The target is chorismate dehydratase from Deferribacterales: MLIIGEIEYANVYPIFYNLKKKNFEEFRFIKSYPSILNKALREGGIDISCCSSIEYVRNCGNYYILPDISISSLKEVKSVCLFSNYDIKYLKNKKIYLTEESGTSIVLLKIIFKKFYNVEINFSPNKDECEAFLYIGDKALYKYYNNEFKYIFDLGKIWYEATGLPFVYALWLVSKETYSKKRELIKKLYNELIKIKNDSKLNLSSLVEHYFFKGLTPYQIIDYWEIINYNLSKKHIEGLNLFYKYAYEIGEVKNICELDILNF

The starting binder is a nanobody: QLQLVESGGGLVQPGGSLRLSCEASGSIARFHFMAWYRQAPGKQRELVAWISSDGNAKYADSVKGRFTISRDNAKNTVYLQMNSLRPEDTAIYYCAALRRRRGGSTYHWGKGTPVTVSS

Predicted complex (target, then binder):
């Protein structure tokens, strides 16, 4: 039995829908919030999960990474955006709204300001004090397509324009202890994930009929699924390493470690 | 340019029924998805139901079993039958015809028809 953490995000729905549809008896899915799944993965309560890429480097030495698959963008991502009536250069010493204290998107935002723009910024959980607003996920997508702000800064696009590299938002992580005990089940999951990834964009019109979306249209979701990249190529790995280097340089992580990527 | 005109909204008591109609100025047959959305004051717009050109329909959990969407391509009309109405259904209801094009998708919106459910 392989216990798989499942996060119900739009960006990973094509993977999980197709995996669960196959009804493998050896796979069990546990749905929860990302922080709960990350804790469960660290403690052995689940075997594998698709985790924010910052989780790997903040827990150096604890995980193997599944090869060839990720949640990434090549350029724009639409679901990770800073919204403002001010251009970035006018945000010096202004407050930025954040709903999360840490996470890949927050670290990426800090890198953009500190490394790419050389601008000091402040954060507040109180929207009324803020001049810019970081939204992620479905809320970012809704605001992207129904924008009320003068500027939308897509963090994936900015990353690509500055570095020429893809940005890796999430990785499939398995604890090293779990892998030593369940190698064959992990290999089976990997093989199925690669099959699904390679076909993930073939039937998006059919897939969207199974996905319910609140404030978005079917075609807005399809367009979003088309820009999400599930690969973990050499260029993706270069981008991931650069992200970890910058995160270290700005003090968001204490250590850098090698990427312990499995070989099947 | 495709125009969509909603009608059938109004004031109704809880438990009552309304039938919304959305008449298009031209053919709707080429639009795979036709949909009803609603927006309550101070809230984000939400999908109520959609219907495909194949006749498949999907509903928000909050309206399942109470609302029925249908489309009549010959009359270029989409309907929303709303039964067992609740105060929480109070909103402006918008009809949409969804069109896919290169590099993204767009859709045509009606101006909306208000629905108020109150005793």
């Amino acid at each position: 039995m392989l216990i798989i953490g499942e996060i119900e995000y739009a960006n990973v729905y094509p993977i999980f829908y197709n995996l669960k549809k196959k009804n493998f008896e050896e796979f069990r899915f546990i749905k929860s919030y990302p922080s709960i799944l990350n804790k469960a993965l660290r403690e052995g309560g689940i075997d594998i999960s698709c985790c924010s890429s910052i989780e790997y480097v903040r827990n150096c030495g604890n995980y193997y990474i599944l090869p060839d698959i990720s949640i990434s963008s090549l350029k724009e991502v639409k679901s990770v955006c800073l919204f403002s009536n001010y251009d970035i250069k006018y945000l010096k010493n202004k407050k930025i709204y954040l709903t999360e204290e840490s996470g890949t998107s927050i670290v990426l935002l800090k890198i953009i300001f500190k490394k790419f723009y050389n601008v000091e910024i402040n954060f507040s959980p109180n929207k009324d004090e803020c001049e810019a607003f970081l939204y992620i996920g479905d809320k970012a997508l809704y605001k992207y397509y129904n924008n009320e702000f003068k500027y939308i800064f897509d963090l994936g696009k900015i990353w690509y324009e500055a570095t020429g590299l893809p940005f890796v938002y999430a990785l499939w992580l398995v604890s090293k202890e779990t892998y030593s005990k369940k190698r064959e089940l992990i290999k089976k999951l990997y093989n199925e994930l690669i099959k699904i990834k390679n076909d993930s964009k073939l039937n998006l019109s059919s897939l969207v009929e199974h996905y319910f979306f609140k404030g978005l249209t079917p075609y807005q979701i399809i367009d979003y699924w088309e820009i999400i990249n599930y690969n973990l190529s050499k260029k993706h790995i270069e981008g991931l390493n650069l992200f970890y280097k910058y995160a270290y340089e700005i003090g968001e992580v204490k250590n850098i470690c090698e990427l312990d990527i499995l070989n099947f | 340019q495709l125009q969509l005109v909603e009608s059938g909204g109004g004031l109704v008591q809880p438990g009552g029924s309304l039938r919304l109609s959305c008449e298009a100025s031209g053919s709707i047959a080429r639009f795979h998805f036709m949909a009803w959305y609603r927006q309550a004051p101070g809230k984000q717009r939400e999908l109520v139901a959609w219907i495909s050109s194949d006749g498949n329909a999907k509903y928000a959990d909050s309206v399942k079993g109470r609302f029925t969407i249908s489309r009549d391509n010959a009359k270029n009309t989409v309907y929303l039958q709303m039964n067992s109405l609740r105060p929480e259904d109070t909103a402006i209801y918008y009809c949409a015809a969804l069109r896919r094009r290169r590099g993204g998708s767009t859709y045509h919106w009606g101006k909306g028809t208000p629905v108020t459910v109150s005793s």

The site centers on target residues Val208 to Glu226, where a loop carrying Phe212 and Thr217 links two helices. These present the acidic Glu209, Asp223 and Glu226 and the rings of Pro218 and Tyr219. Numbering is sequential along each chain, with no antibody scheme. All structures and binding effects are computed rather than measured. Each variant is compared with the baseline, the best design so far.

Q: Do methionine in place of Arg99 and tryptophan in place of Arg100 improve, impair or maintain binding?

A: They likely impair it greatly. In the binder's CDR3 loop, Arg100 lies against target Tyr219 and Ile222 and forms salt bridges with Asp223 and Glu226, while Arg99 only grazes Tyr219. The variant has no reliable pose. Lost charge pairing is a plausible cause, though neither substitution is tested alone here.

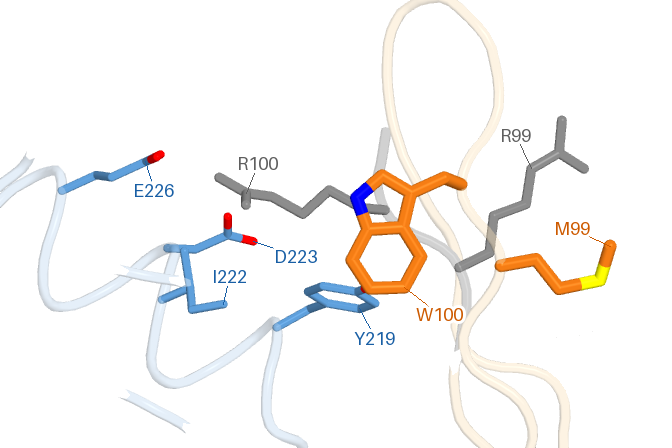
Trp100 and Met99 overlaid on the baseline pose near target Tyr219, Ile222, Asp223 and Glu226, with old side chains gray, new ones orange and target residues blue. Dashes in these pictures mark polar contacts in a single prediction; the text follows the consensus of the predictions, so the two can differ.

Q: With glutamate in place of Trp50 and tyrosine in place of Arg99, does binding drop?

A: Yes, predicted binding drops sharply, and no convincing complex emerges. Trp50, in CDR2, rests against target Glu209. Glutamate there would trade a broad ring for a repelling charge, although the substitution at 99 may share the blame.

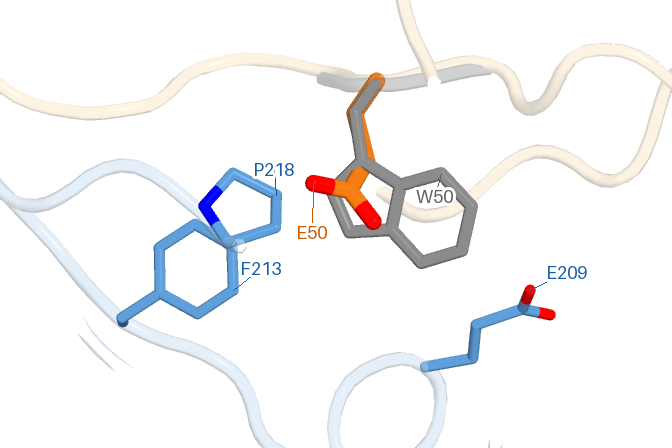
Glutamate in place of Trp50, overlaid on the baseline pose near target Glu209, Phe213 and Pro218.

Q: Which word fits binding with proline in place of Arg100: stronger or weaker?

A: Much weaker, by prediction. Proline cannot keep arginine's salt bridges to target Asp223 and Glu226, and it restricts the backbone. Either could explain why this variant cannot be placed with confidence.

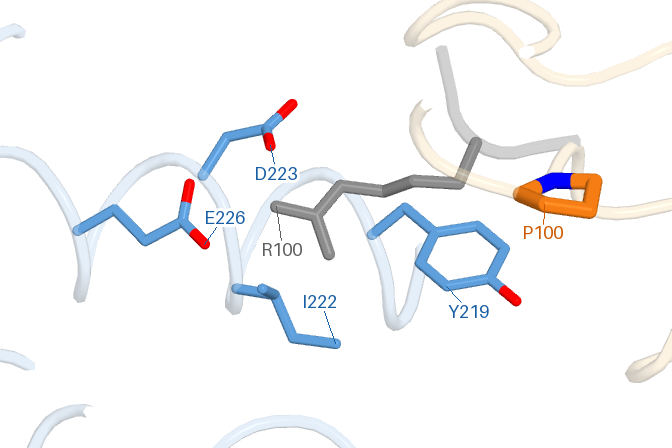
Proline in place of Arg100, overlaid on the baseline pose near target Tyr219, Ile222, Asp223 and Glu226.

Q: What is the call on aspartate in place of Leu98: keep, cut or indifferent?

A: Indifferent; modelled binding is about flat, so leucine stays. Leu98, in CDR3, sits against target Thr217, Pro218 and Tyr219. Aspartate loses the Pro218 contact but hydrogen-bonds to Thr217 and the Tyr219 backbone, while binder Glu46 gains a salt bridge to target Lys214. The polar gains may offset the lost packing.

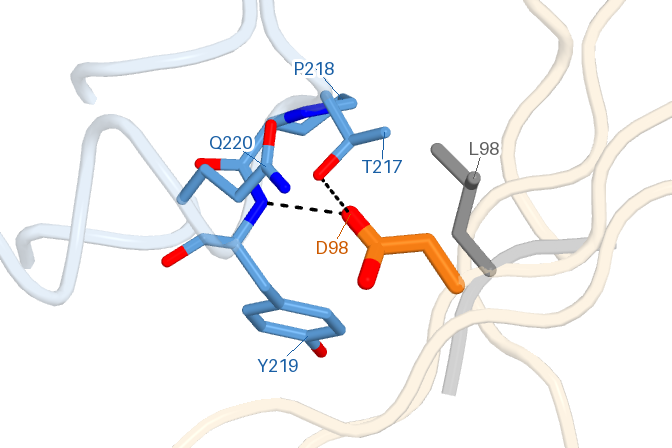
Aspartate in place of Leu98, with target Thr217, Pro218, Tyr219 and Gln220.

Q: What does isoleucine in place of Ser52 do to binding?

A: It greatly strengthens predicted binding and enters the baseline. Both side chains at this CDR2 position only brush target Glu209, so the local contact does not explain the gain. The effect may be indirect: binder Phe33 leaves Glu209 and, along with Trp50, meets target Phe213, while binder Lys58 hydrogen-bonds to the backbone of target His210.

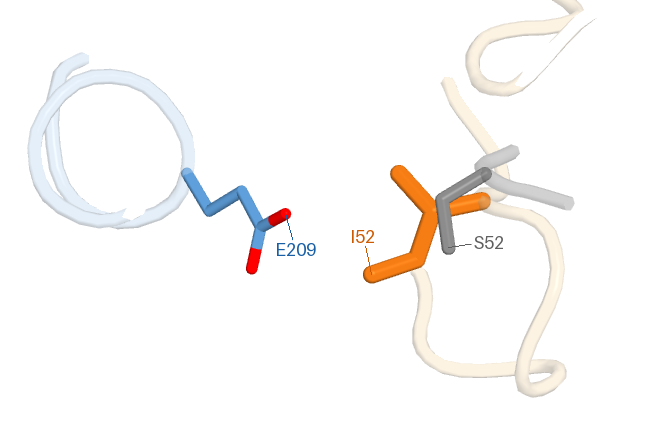
Isoleucine in place of Ser52, beside target Glu209.

Q: Does glutamine in place of Tyr107 affect binding?

A: It seems to: computed binding improves, and Gln107 is carried forward. In the baseline, this CDR3 tyrosine hydrogen-bonds to target Thr217 and leans on Thr217 and Tyr219. Glutamine only skims Thr217 and Gln220, and the newly gained contacts of binder Phe33 and Lys58 disappear. These contacts leave the improvement unexplained.

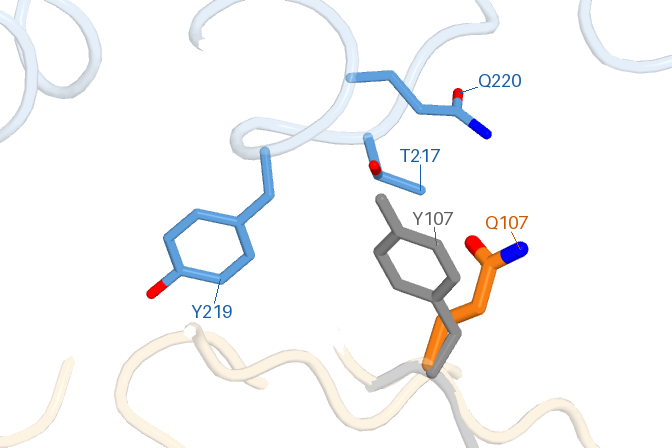
Glutamine in place of Tyr107, with target Thr217, Tyr219 and Gln220.

Q: Does tryptophan in place of Arg100, on its own, improve, impair or maintain binding?

A: It likely impairs binding severely. Tryptophan still lies against target Tyr219 but loses the salt bridge to Asp223. A bulky neutral ring appears to be a poor exchange beside this acidic helix.

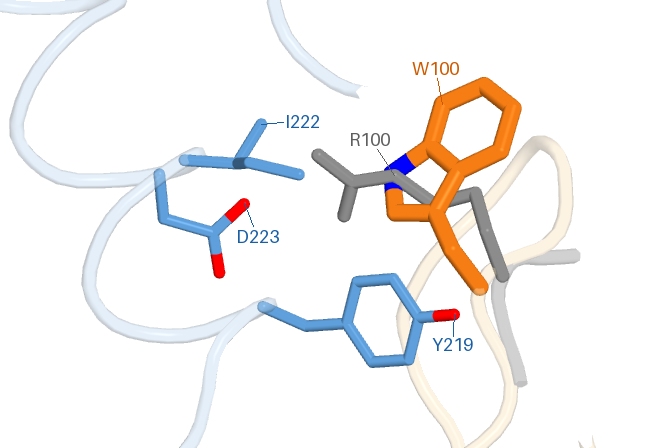
Tryptophan in place of Arg100, with target Tyr219, Ile222 and Asp223.

Q: With serine in place of Ile52 and proline in place of Arg100, does binding drop?

A: No, predicted binding climbs, and both substitutions enter the baseline. Ser52 makes no lasting contact. Pro100 gives up the salt bridge to target Asp223 and lightly touches Ser205, Val208, Pro218, Tyr219 and Ile222. Binder His32 and Phe33 settle against target Glu209, and binder Arg102 hydrogen-bonds to Tyr219 as Phe33, Leu98 and Ser105 release it.

This design differs from the earlier proline variant only in having Gln107, so proline's effect appears to depend on position 107, perhaps through the shape of CDR3.

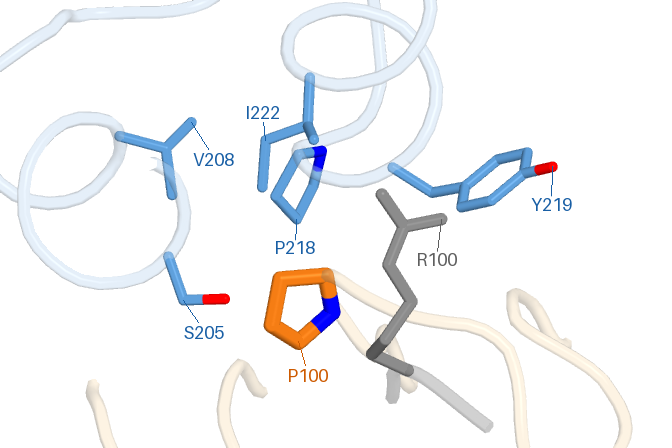
Proline in place of Arg100, with the old binder overlaid on the new pose near target Ser205, Val208, Pro218, Tyr219 and Ile222.

Q: With tryptophan in place of Pro100 and threonine in place of Gln107, is binding stronger or weaker?

A: It is predicted to be far weaker, with no dependable pose. Both outgoing residues touch the target only lightly. Tryptophan may be too bulky, which fits its other appearances at 100, but threonine's share is unknown.

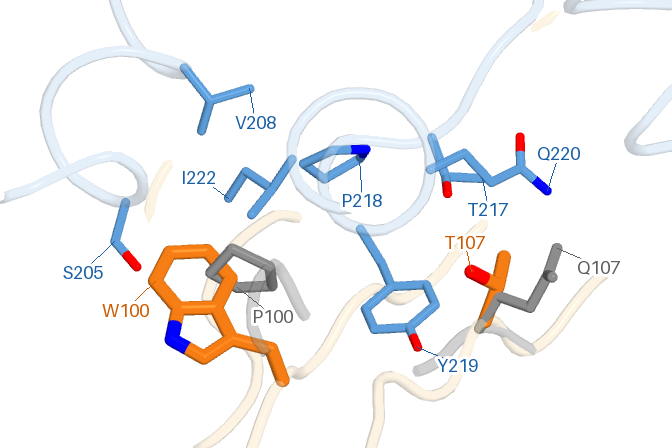
Trp100 and Thr107 overlaid on the baseline pose near target Ser205, Val208, Thr217, Pro218, Tyr219, Gln220 and Ile222.

Q: Isoleucine in place of Pro100: keep, cut or indifferent?

A: Cut; expected binding worsens greatly, and the binder's placement becomes uncertain. Isoleucine could offer nonpolar contact to target Val208 and Ile222, as proline does. Its failure suggests that proline's compact ring or backbone constraint matters more in this baseline.

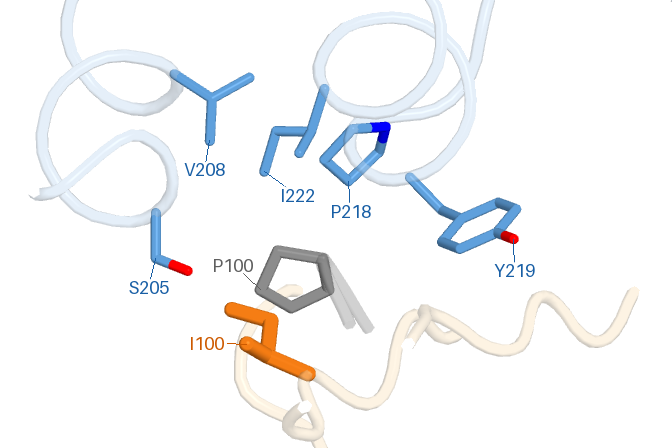
Isoleucine in place of Pro100, overlaid on the baseline pose near target Ser205, Val208, Pro218, Tyr219 and Ile222.

Q: What does asparagine in place of Leu98 do to binding?

A: It weakens modelled binding drastically, leaving no trustworthy pose. Leucine covers target Thr217 and Pro218, which a small amide probably does poorly. Aspartate's earlier tolerance may reflect its compensating hydrogen bonds or the different CDR3 around it.

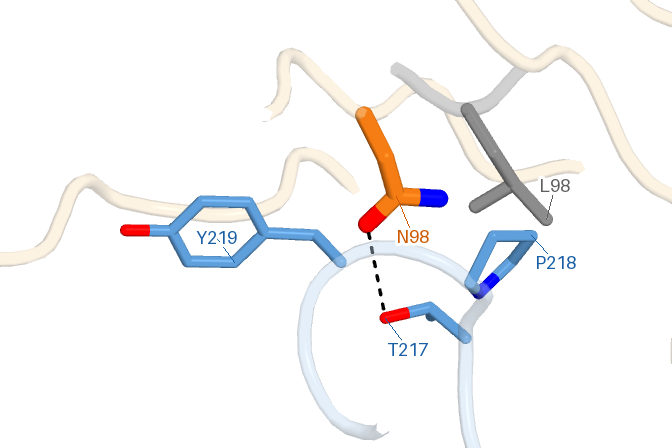
Asparagine in place of Leu98, with target Thr217, Pro218 and Tyr219.

Q: Do histidine in place of Asn56 and valine in place of Thr106 affect binding?

A: They seem to: predicted binding weakens greatly. In CDR2, His56 turns a faint contact with target Glu209 into a hydrogen bond, but in CDR3, Val106 loses threonine's contact with target Tyr219. The pose shifts. Binder Phe33 and Trp50 gain packing, while His32 stops packing against Glu209 and framework Tyr37 releases target Gly215 and the Leu216 backbone. The losses apparently dominate, though neither substitution can be singled out.

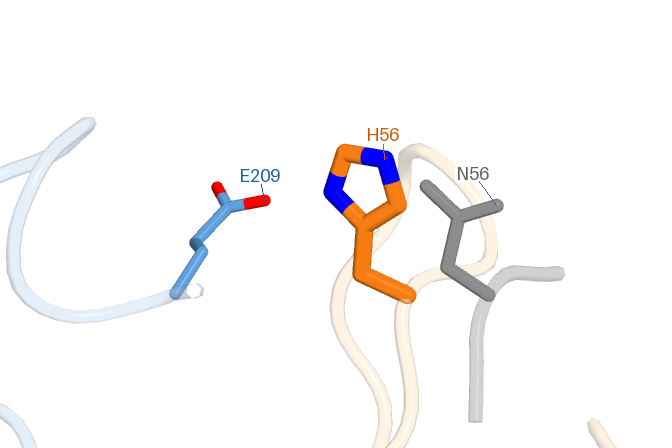
Histidine in place of Asn56, beside target Glu209.

Q: Do phenylalanine in place of Arg99 and methionine in place of Arg102 improve, impair or maintain binding?

A: They likely impair it. Position 99 remains marginal, but Met102 loses arginine's hydrogen bond and packing with target Tyr219. The binder shifts, gaining some contacts but again losing Tyr37's hold on the target loop and His32's packing against target Glu209. Losing Arg102 is a plausible cause, though it is not isolated.

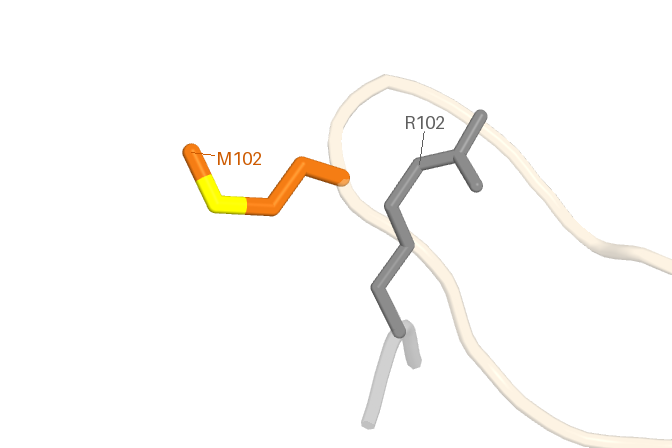
Methionine in place of Arg102, with the old binder overlaid on the new pose and no target residue near enough to draw.

Q: With glutamine in place of Leu98, does binding drop?

A: Yes, computed binding drops steeply, and no credible pose remains. Glutamine is longer than asparagine yet also fails, suggesting that this baseline relies on leucine's nonpolar shape against target Thr217 and Pro218.

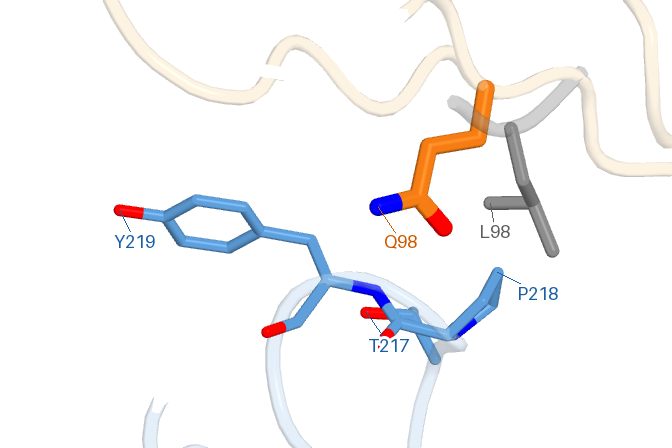
Glutamine in place of Leu98, overlaid on the baseline pose near target Thr217, Pro218 and Tyr219.

Q: Which design ranks best overall?

A: The one with proline in place of Arg100 and glutamine in place of Tyr107, with Ser52 restored. It is predicted to bind far better than the start, through a confidently modelled interface.

Its sequence is: QLQLVESGGGLVQPGGSLRLSCEASGSIARFHFMAWYRQAPGKQRELVAWISSDGNAKYADSVKGRFTISRDNAKNTVYLQMNSLRPEDTAIYYCAALRPRRGGSTQHWGKGTPVTVSS

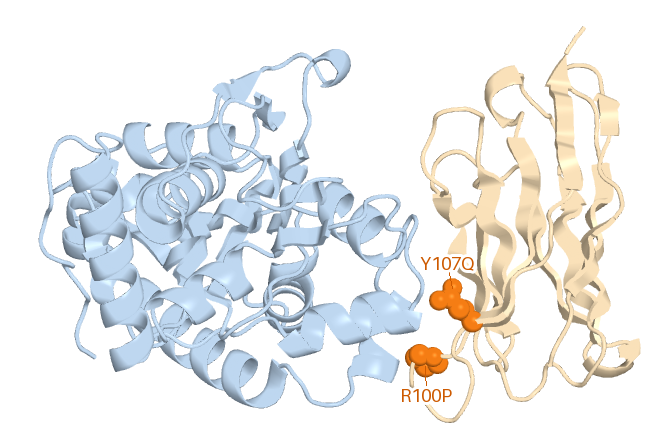
The final complex, with the target pale blue, the binder pale orange, and Pro100 and Gln107 as orange spheres.

Q: What does this target want from a binder?

A: The predictions favor aromatic and nonpolar side chains over the middle of the site: binder Phe33 and Trp50 against target Glu209 and Phe213, Leu47 and Ala60 against Phe212, and Leu98 against Thr217 and Pro218. Around them they favor polar partners, with binder His32 bonding to target Glu209, Arg101 to Glu226, and Arg102 to Tyr219, which binder Thr106 also touches. The framework contributes too: Tyr37, Arg45 and Leu47 hydrogen-bond to the target loop's backbone, and Arg45 also reaches target Tyr142 and Asn146. Many of these positions are untested by substitution.

In CDR3, the predictions favor proline at 100 when paired with glutamine rather than tyrosine at 107. They disfavor tryptophan or isoleucine at 100, amides at 98, and the paired substitutions that remove Trp50, Arg102 or Thr106.